Shaping a minibinder for a carrier domain

The target was a carrier domain-containing protein from Actinomycetes, or possibly one domain of it: MSEMNSAAVKTGQTTSEWDPPFEATIRPYLPFLSPDSPLTGDADLPDLGLDSVGSVELLAALETAYGVRFKDDALKLENFASPDLIWRTLQEKTEPDD

The starting design was a minibinder of 90 residues: PSEKEFKKKVEKIIEKLLRVGKRLEKKGLFDPEKVLRFFMEDAAKYAKNEKNIEMIGEIFLKLAKEKKVENPEELAKRFAELVREYKKSQ

Structure prediction before any mutation:
């Protein structure tokens, strides 16, 4: 109840709590996702064309976009399997870029 | 898989690794550890024993030298170490 009010002020109640820049950062690395299709939080990013090359580039793009650095223990392909997993890793396993 | 096929598969993985590493370096975004860790899992599929891991390191060194990567020996050793650590954790 009380957490809902704080979330509604900051992010609303969305299906995933990411903002529009997050999705826009991911889409260029998904060649098999139609521009007209929504990107869902549980989307299988490898099935949408994300491979090791794309994952490394996406990681670097996220670091730039959010001013952060991913910690070494976050550097696993499994953390890039879906947008929800990436978002959680971005929040939990990063530090401010110095 | 034959030794020839092993070498071909591993070379393809490492060529992709080195290409993306150079691309990120030109953007000022290069961190060797990041690039190595995302490609070690692909290479580990072919690391069935210590000899395979040593061969992966040798192939890495050869390609890194051909591409004139800085500190190719250090990177090759680190990549083989990461593959070895990954296999032990599985």
């Amino acid at each position: 109840m009380s957490e809902m009010n704080s979330a509604a002020v900051k992010t609303g109640q969305t299906t995933s709590e990411w903002d529009p820049p997050f999705e826009a950062t991911i889409r260029p690395y998904l060649p098999f996702l139609s521009p007209d299709s929504p990107l869902t939080g549980d989307a299988d990013l490898p099935d949408l064309g994300l491979d090791s090359v794309g994952s490394v580039e996406l990681l670097a793009a996220l670091e730039t976009a959010y001013g952060v650095r991913f910690k070494d223990d976050a550097l696993k392909l499994e953390n890039f399997a879906s947008p929800d997993l990436i978002w959680r890793t971005l929040q939990e396993k990063t530090e401010p870029d110095d | 898989p034959s030794e020839k096929e092993f070498k071909k598969k591993v070379e393809k993985i490492i060529e992709k690794l080195l290409r993306v590493g150079k691309r990120l370096e030109k953007k000022g975004l290069f961190d060797p550890e990041k690039v190595l860790r995302f490609f070690m899992e692909d290479a580990a599929k072919y690391a069935k024993n210590e000899k395979n891991i040593e061969m992966i390191g040798e192939i890495f060194l050869k390609l890194a030298k051909e591409k004139k990567v800085e500190n190719p020996e250090e990177l090759a050793k680190r990549f083989a170490e990461l593959v070895r650590e990954y296999k032990k954790s599985q």

The site was a target helix bearing S52, V53, V56, E57, L59, A60 and E63, together with a nearby stretch running from D72 to L77. The binder's first helix set K16, V20 and R23 against target V53 and E57, while its second helix, from E33 to D42, faced S52, V56, L59, L75 and L77. All structures and binding effects described here were computed, and none was measured.

The first variant, F38→I, ranked far better than the starting design. In the binder's second helix, F38 had spread its ring across target S55, V56, L59, L75, L77 and F80, with a backbone hydrogen bond to S52. Isoleucine covered less ground, resting against S52, V56, L75 and L77, and the neighboring binder residue F39 now reached target V56. A compact, branched side chain may have let the helix settle more comfortably into this hydrophobic patch. This became the working design.

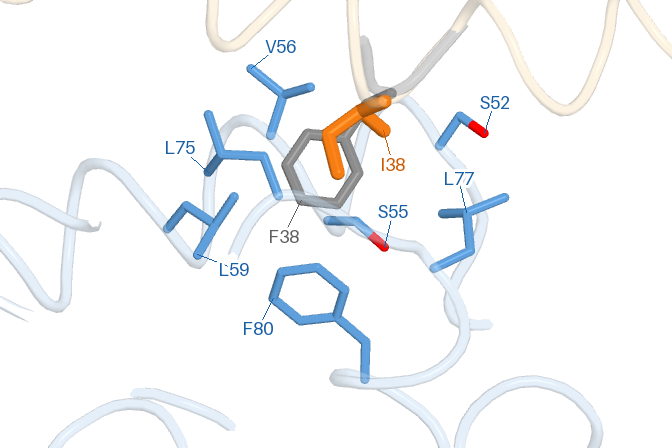
F38→I with target S52, S55, V56, L59, L75, L77 and F80, showing the old side chain in gray, the new one in orange and target residues in blue. In every panel, a dashed line is a polar contact in that particular model; a bond that most other predictions lack is treated as absent in the text.

Next door, F39→S was much less likely to bind, by the model. The ring had covered target S52, V53 and V56, whereas serine offered only a backbone hydrogen bond to S52. Binder I38 also lost touch with target L77. New contacts appeared, including a salt bridge from binder K16 to target D51, but apparently could not make up for the lost nonpolar surface. F39 stayed.

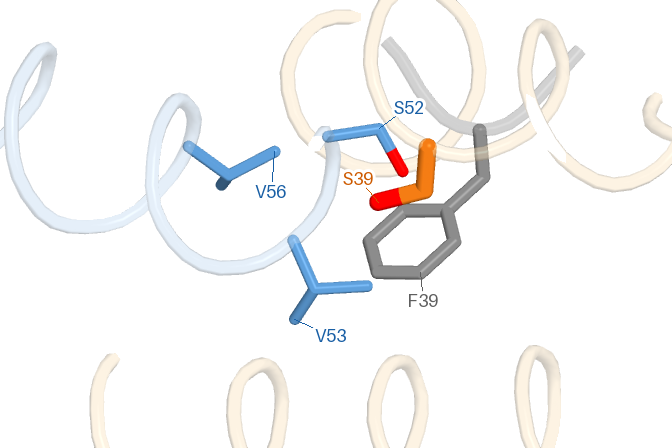
F39→S beside target S52, V53 and V56.

The combination K16→R + K34→F + D42→E was strongly disfavored by the calculation. In the working design, K16 lay against target V53, K34 leaned on L59 and L75 while pairing with E63, and D42 hydrogen-bonded to S52. The variant could not be placed reliably on the target. Phenylalanine cannot form the salt bridge, but with three simultaneous substitutions the blame could not be assigned, and none was kept.

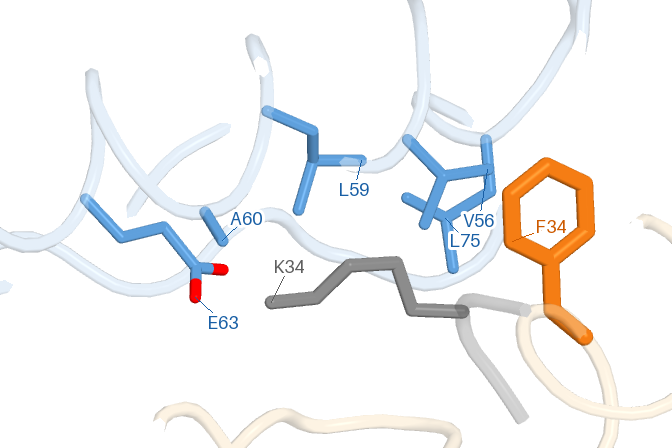
K34→F with target V56, L59, A60, E63 and L75.

With V35→A, the ranking hardly moved. Valine, in the binder's second helix, had only grazed target V56, and the smaller alanine actually sat against it. Binder V20 also reached V56, while R23 lost some packing against target E57. These small shifts may have canceled out, and the working design kept its valine.

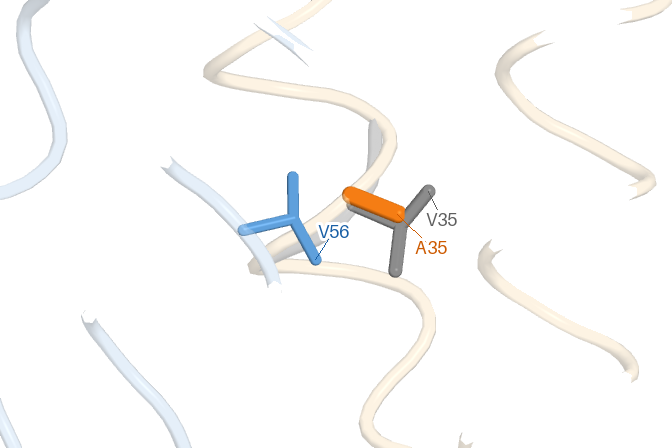
V35→A next to target V56.

I38→M was expected to be a much weaker binder. Isoleucine had fitted among target S52, V56, L75 and L77, but the methionine variant gave no trustworthy complex. Methionine is also hydrophobic, so its longer, more flexible shape was the likelier problem. Isoleucine remained.

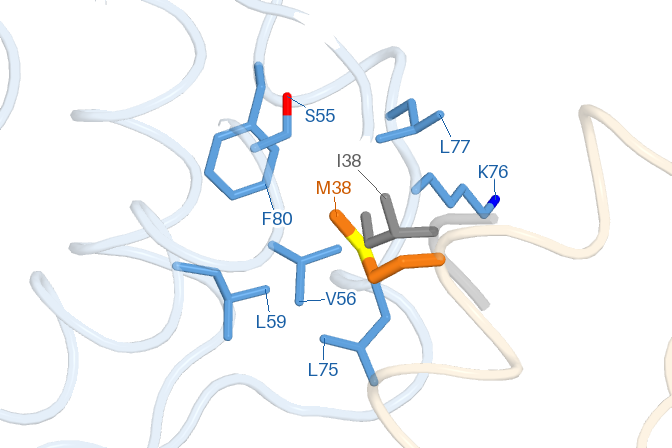
I38→M amid target S55, V56, L59, L75, K76, L77 and F80.

Reversing a charge with E41→K ranked far worse. Binder E41 had rested on target L77 and hydrogen-bonded to its backbone, and with lysine the binding arrangement became uncertain. Lysine cannot accept a hydrogen bond from a backbone NH, and it would bring a positive charge near target K76. Either could have counted against it, and it was dropped.

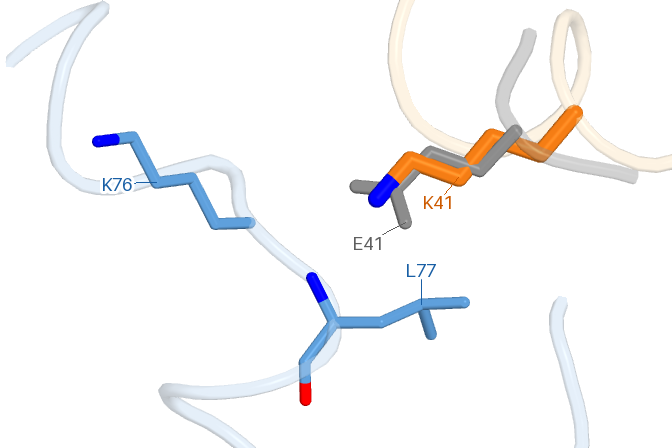
E41→K near target K76 and L77.

In the first helix, R23→L made binding much less likely, by the model. Arginine had lain along target E57 and formed a salt bridge with it. No dependable placement emerged for the leucine variant. A short hydrocarbon has nothing to offer a carboxylate, which suggested that the charge pair mattered. R23 was retained.

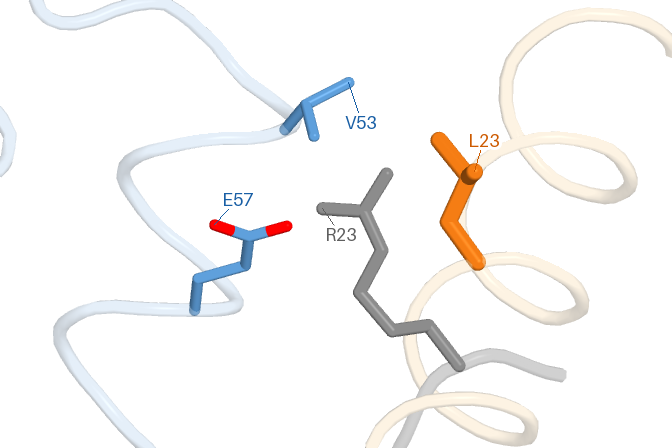
R23→L with target V53 and E57.

The calculation strongly disfavored I38→V. Valine keeps isoleucine's branching and is just one carbon smaller, yet the fit against target S52, V56, L75 and L77 gave way to an unreliable complex. Taken with phenylalanine and methionine, this suggested that the patch required both a branched shape and enough reach. The working design was unchanged.

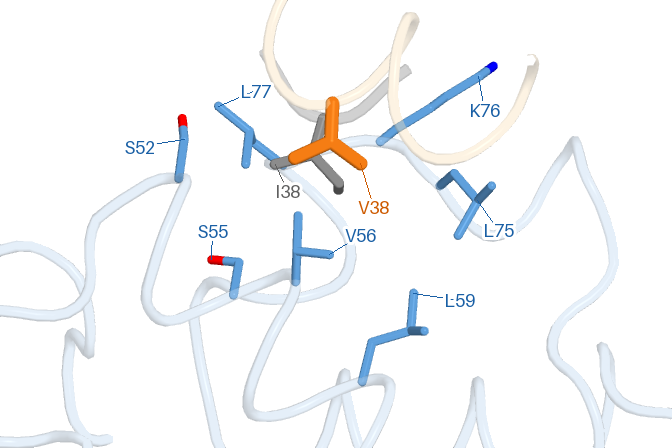
I38→V among target S52, S55, V56, L59, L75, K76 and L77.

F39→L also ranked far below the working design. Where phenylalanine had covered target S52, V53 and V56, leucine left the model without a convincing way to seat the binder. Since serine had fared badly too, the broad aromatic face seemed to matter beyond simple hydrophobicity, and it was kept.

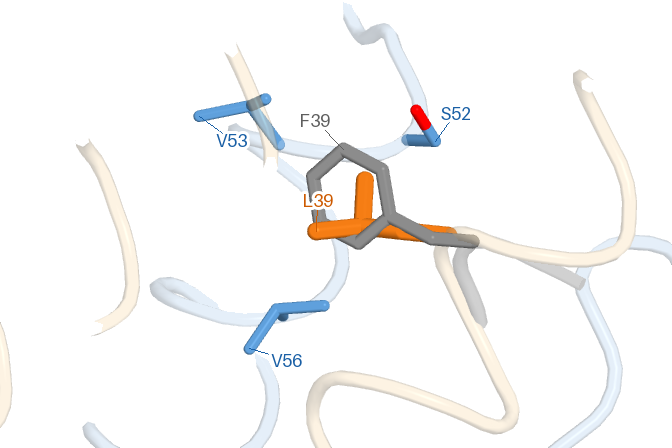
F39→L against target S52, V53 and V56.

For E33→D, the expectation was a far weaker binder. E33, near the start of the binder's second helix, sat close to the similarly charged target D72. Aspartate preserved that charge, but the variant had no well-defined position on the target. The contacts did not explain so large a drop, although aspartate generally suits helices less well. Glutamate stayed.

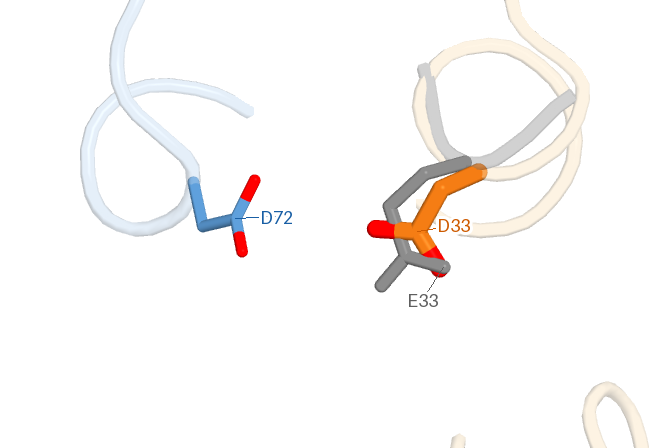
E33→D near target D72.

D42→N was heavily disfavored by the calculation. Binder D42 had hydrogen-bonded to target S52, and the asparagine variant yielded no reliable complex. The two side chains are nearly the same size, but a charged carboxylate is generally the stronger hydrogen-bond acceptor. The earlier variant containing glutamate here could not test that idea, given its other substitutions. D42 was left in place.

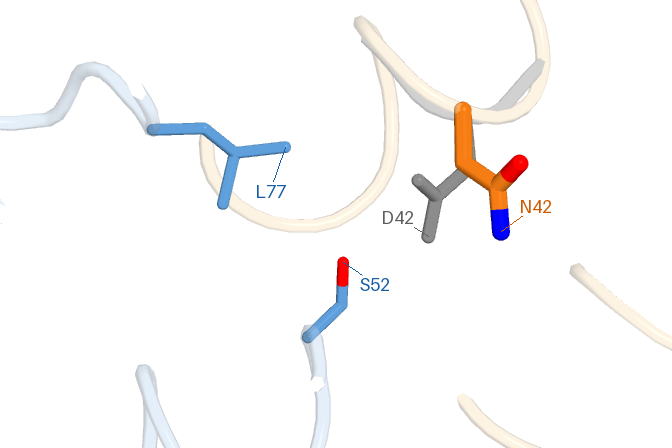
D42→N with target S52 and L77, shown with the variant laid onto the earlier design's pose.

E41→Q ranked better than the working design. Glutamate had bonded to the backbone of target L77. Glutamine kept that bond, added one to the backbone of L75, and rested against both K76 and L77. Its amide can donate as well as accept hydrogen bonds, which probably suited this exposed loop better than either glutamate or lysine did. Q41 joined I38 in the working design.

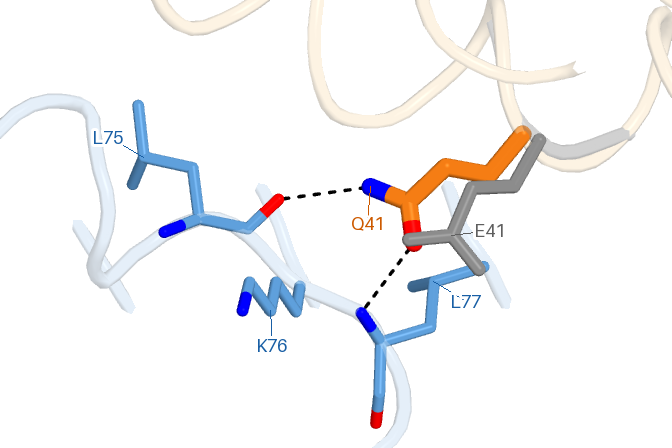
E41→Q alongside target L75, K76 and L77.

L24→A was far less likely to bind, by the model. This leucine in the first helix had only brushed target V56 and A60, and alanine made no lasting contact. Binder V20 and F30 moved against V56, with F30 also reaching L59. So little direct contact was lost that L24 may have mattered mainly by supporting the binder's own helices. It was retained.

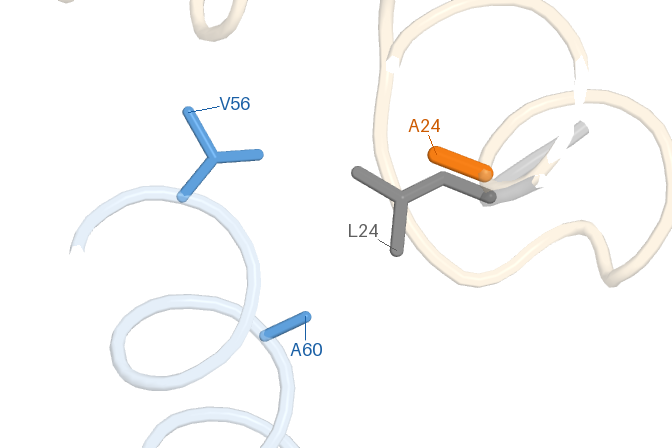
L24→A with target V56 and A60.

Q41→V was expected to bind much more weakly. Glutamine's hydrogen bonds to the backbone of target L75 and L77 are impossible for a valine side chain, and the variant could not be positioned with confidence. Despite the neighboring leucines, this spot seemed to call for a polar group able to meet the backbone. Glutamine stayed.

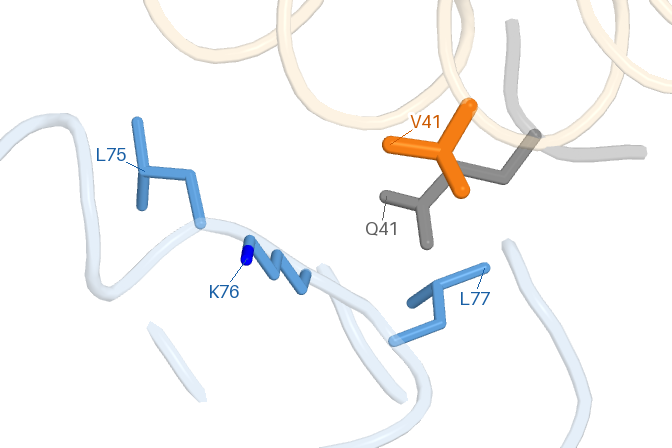
Q41→V beside target L75, K76 and L77.

The calculation favored K8→R + L17→A + R19→K. All three positions lay in the binder's first helix, and none made steady contact with the target before or after. The contacts therefore did not explain the gain. An effect on the binder's own fold was possible, but no single substitution could be credited. All three entered the working design.

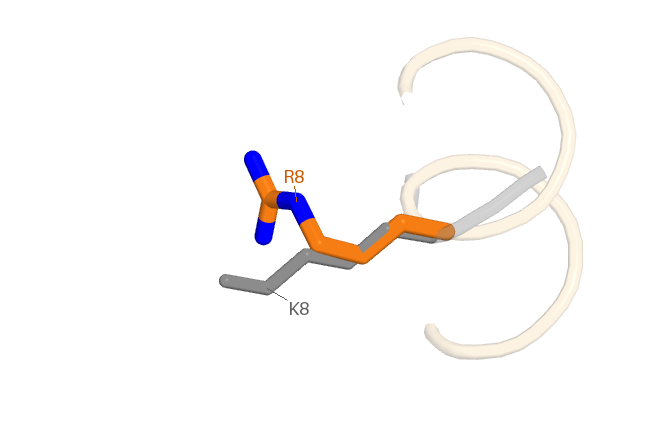
K8→R, with no target residue close enough to be drawn.

K12→E ranked about level with the new working design. Neither lysine nor glutamate at this first-helix position held any contact with the target, which was probably why a full charge reversal made so little difference. It was not carried forward.

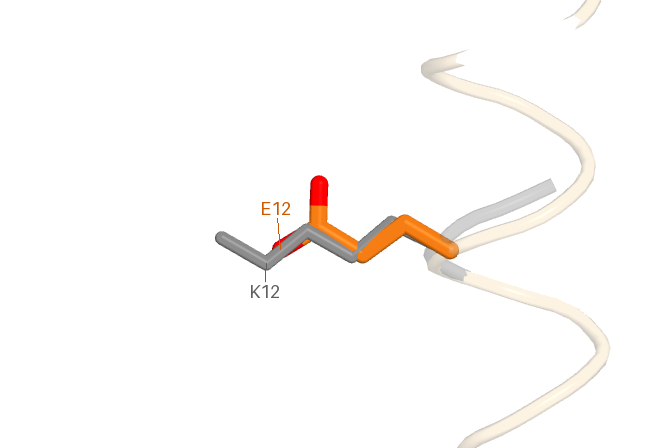
K12→E, with no target residue near enough to appear.

V35→I was about as likely to bind as the working design, by the model. Like valine, isoleucine only skimmed target V56. Binder R37 gained a salt bridge to target D72, without a clear benefit. Alanine, valine and isoleucine all appeared acceptable at this position, and valine remained.

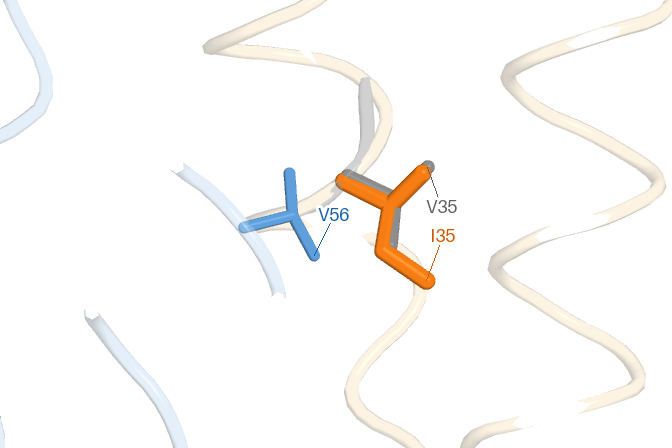
V35→I close to target V56.

I38→M, tried again in the updated working design, ranked far worse. Isoleucine here touched target S52, V56, L59, L75 and L77. Methionine could be placed this time, reaching S55, K76 and F80 while giving up S52 and L59. Binder R23 gained packing against target E57, but V20 lost its contact there and L29 left target A60. Like the original phenylalanine, methionine reached toward S55 and F80 and fared worse than isoleucine, suggesting that a longer side chain unsettled the wider interface. It was not adopted.

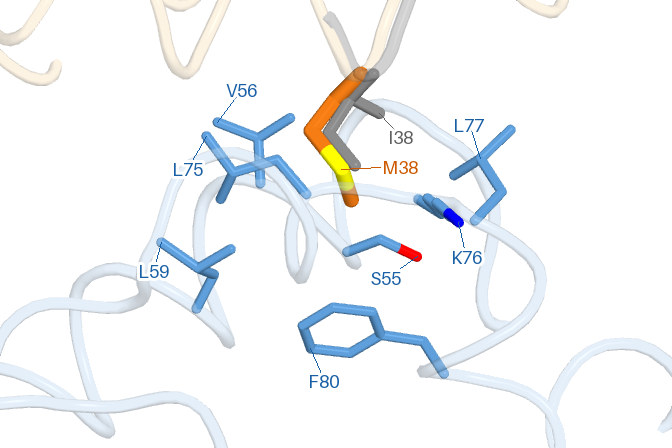
I38→M in the updated design, with target S55, V56, L59, L75, K76, L77 and F80.

The best design overall carried K8→R + L17→A + R19→K + F38→I + E41→Q. It ranked far above the start and had a confidently predicted interface.

Its sequence was: PSEKEFKRKVEKIIEKALKVGKRLEKKGLFDPEKVLRIFMQDAAKYAKNEKNIEMIGEIFLKLAKEKKVENPEELAKRFAELVREYKKSQ

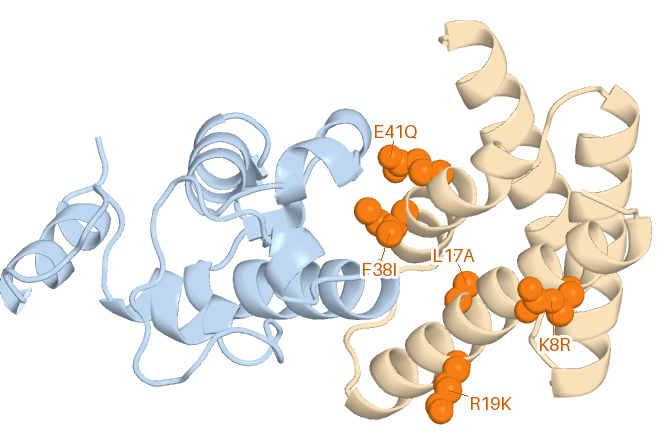
The whole final complex, with the target in pale blue, the binder in pale orange and the side chains that differ from the start as orange spheres.

For this target, the predictions favored a closely fitted hydrophobic center. Binder position 38 did best with isoleucine against target V56, L59, L75 and L77, and position 39 with phenylalanine over S52, V53 and V56. Around that center, they favored glutamine at binder position 41 for the backbone of target L75 and L77, aspartate at 42 for target S52, and arginine at 23 for target E57. Binder K34 paired with target E63, though its contribution was never isolated.

The substitutions to avoid, by the same predictions, were longer or shorter side chains at 38, smaller ones at 39, lysine or valine at 41, and removal of the charge at 23 or 42. Shortening L24 or E33 was also costly for less obvious reasons, while positions 12 and 35 tolerated the changes tried.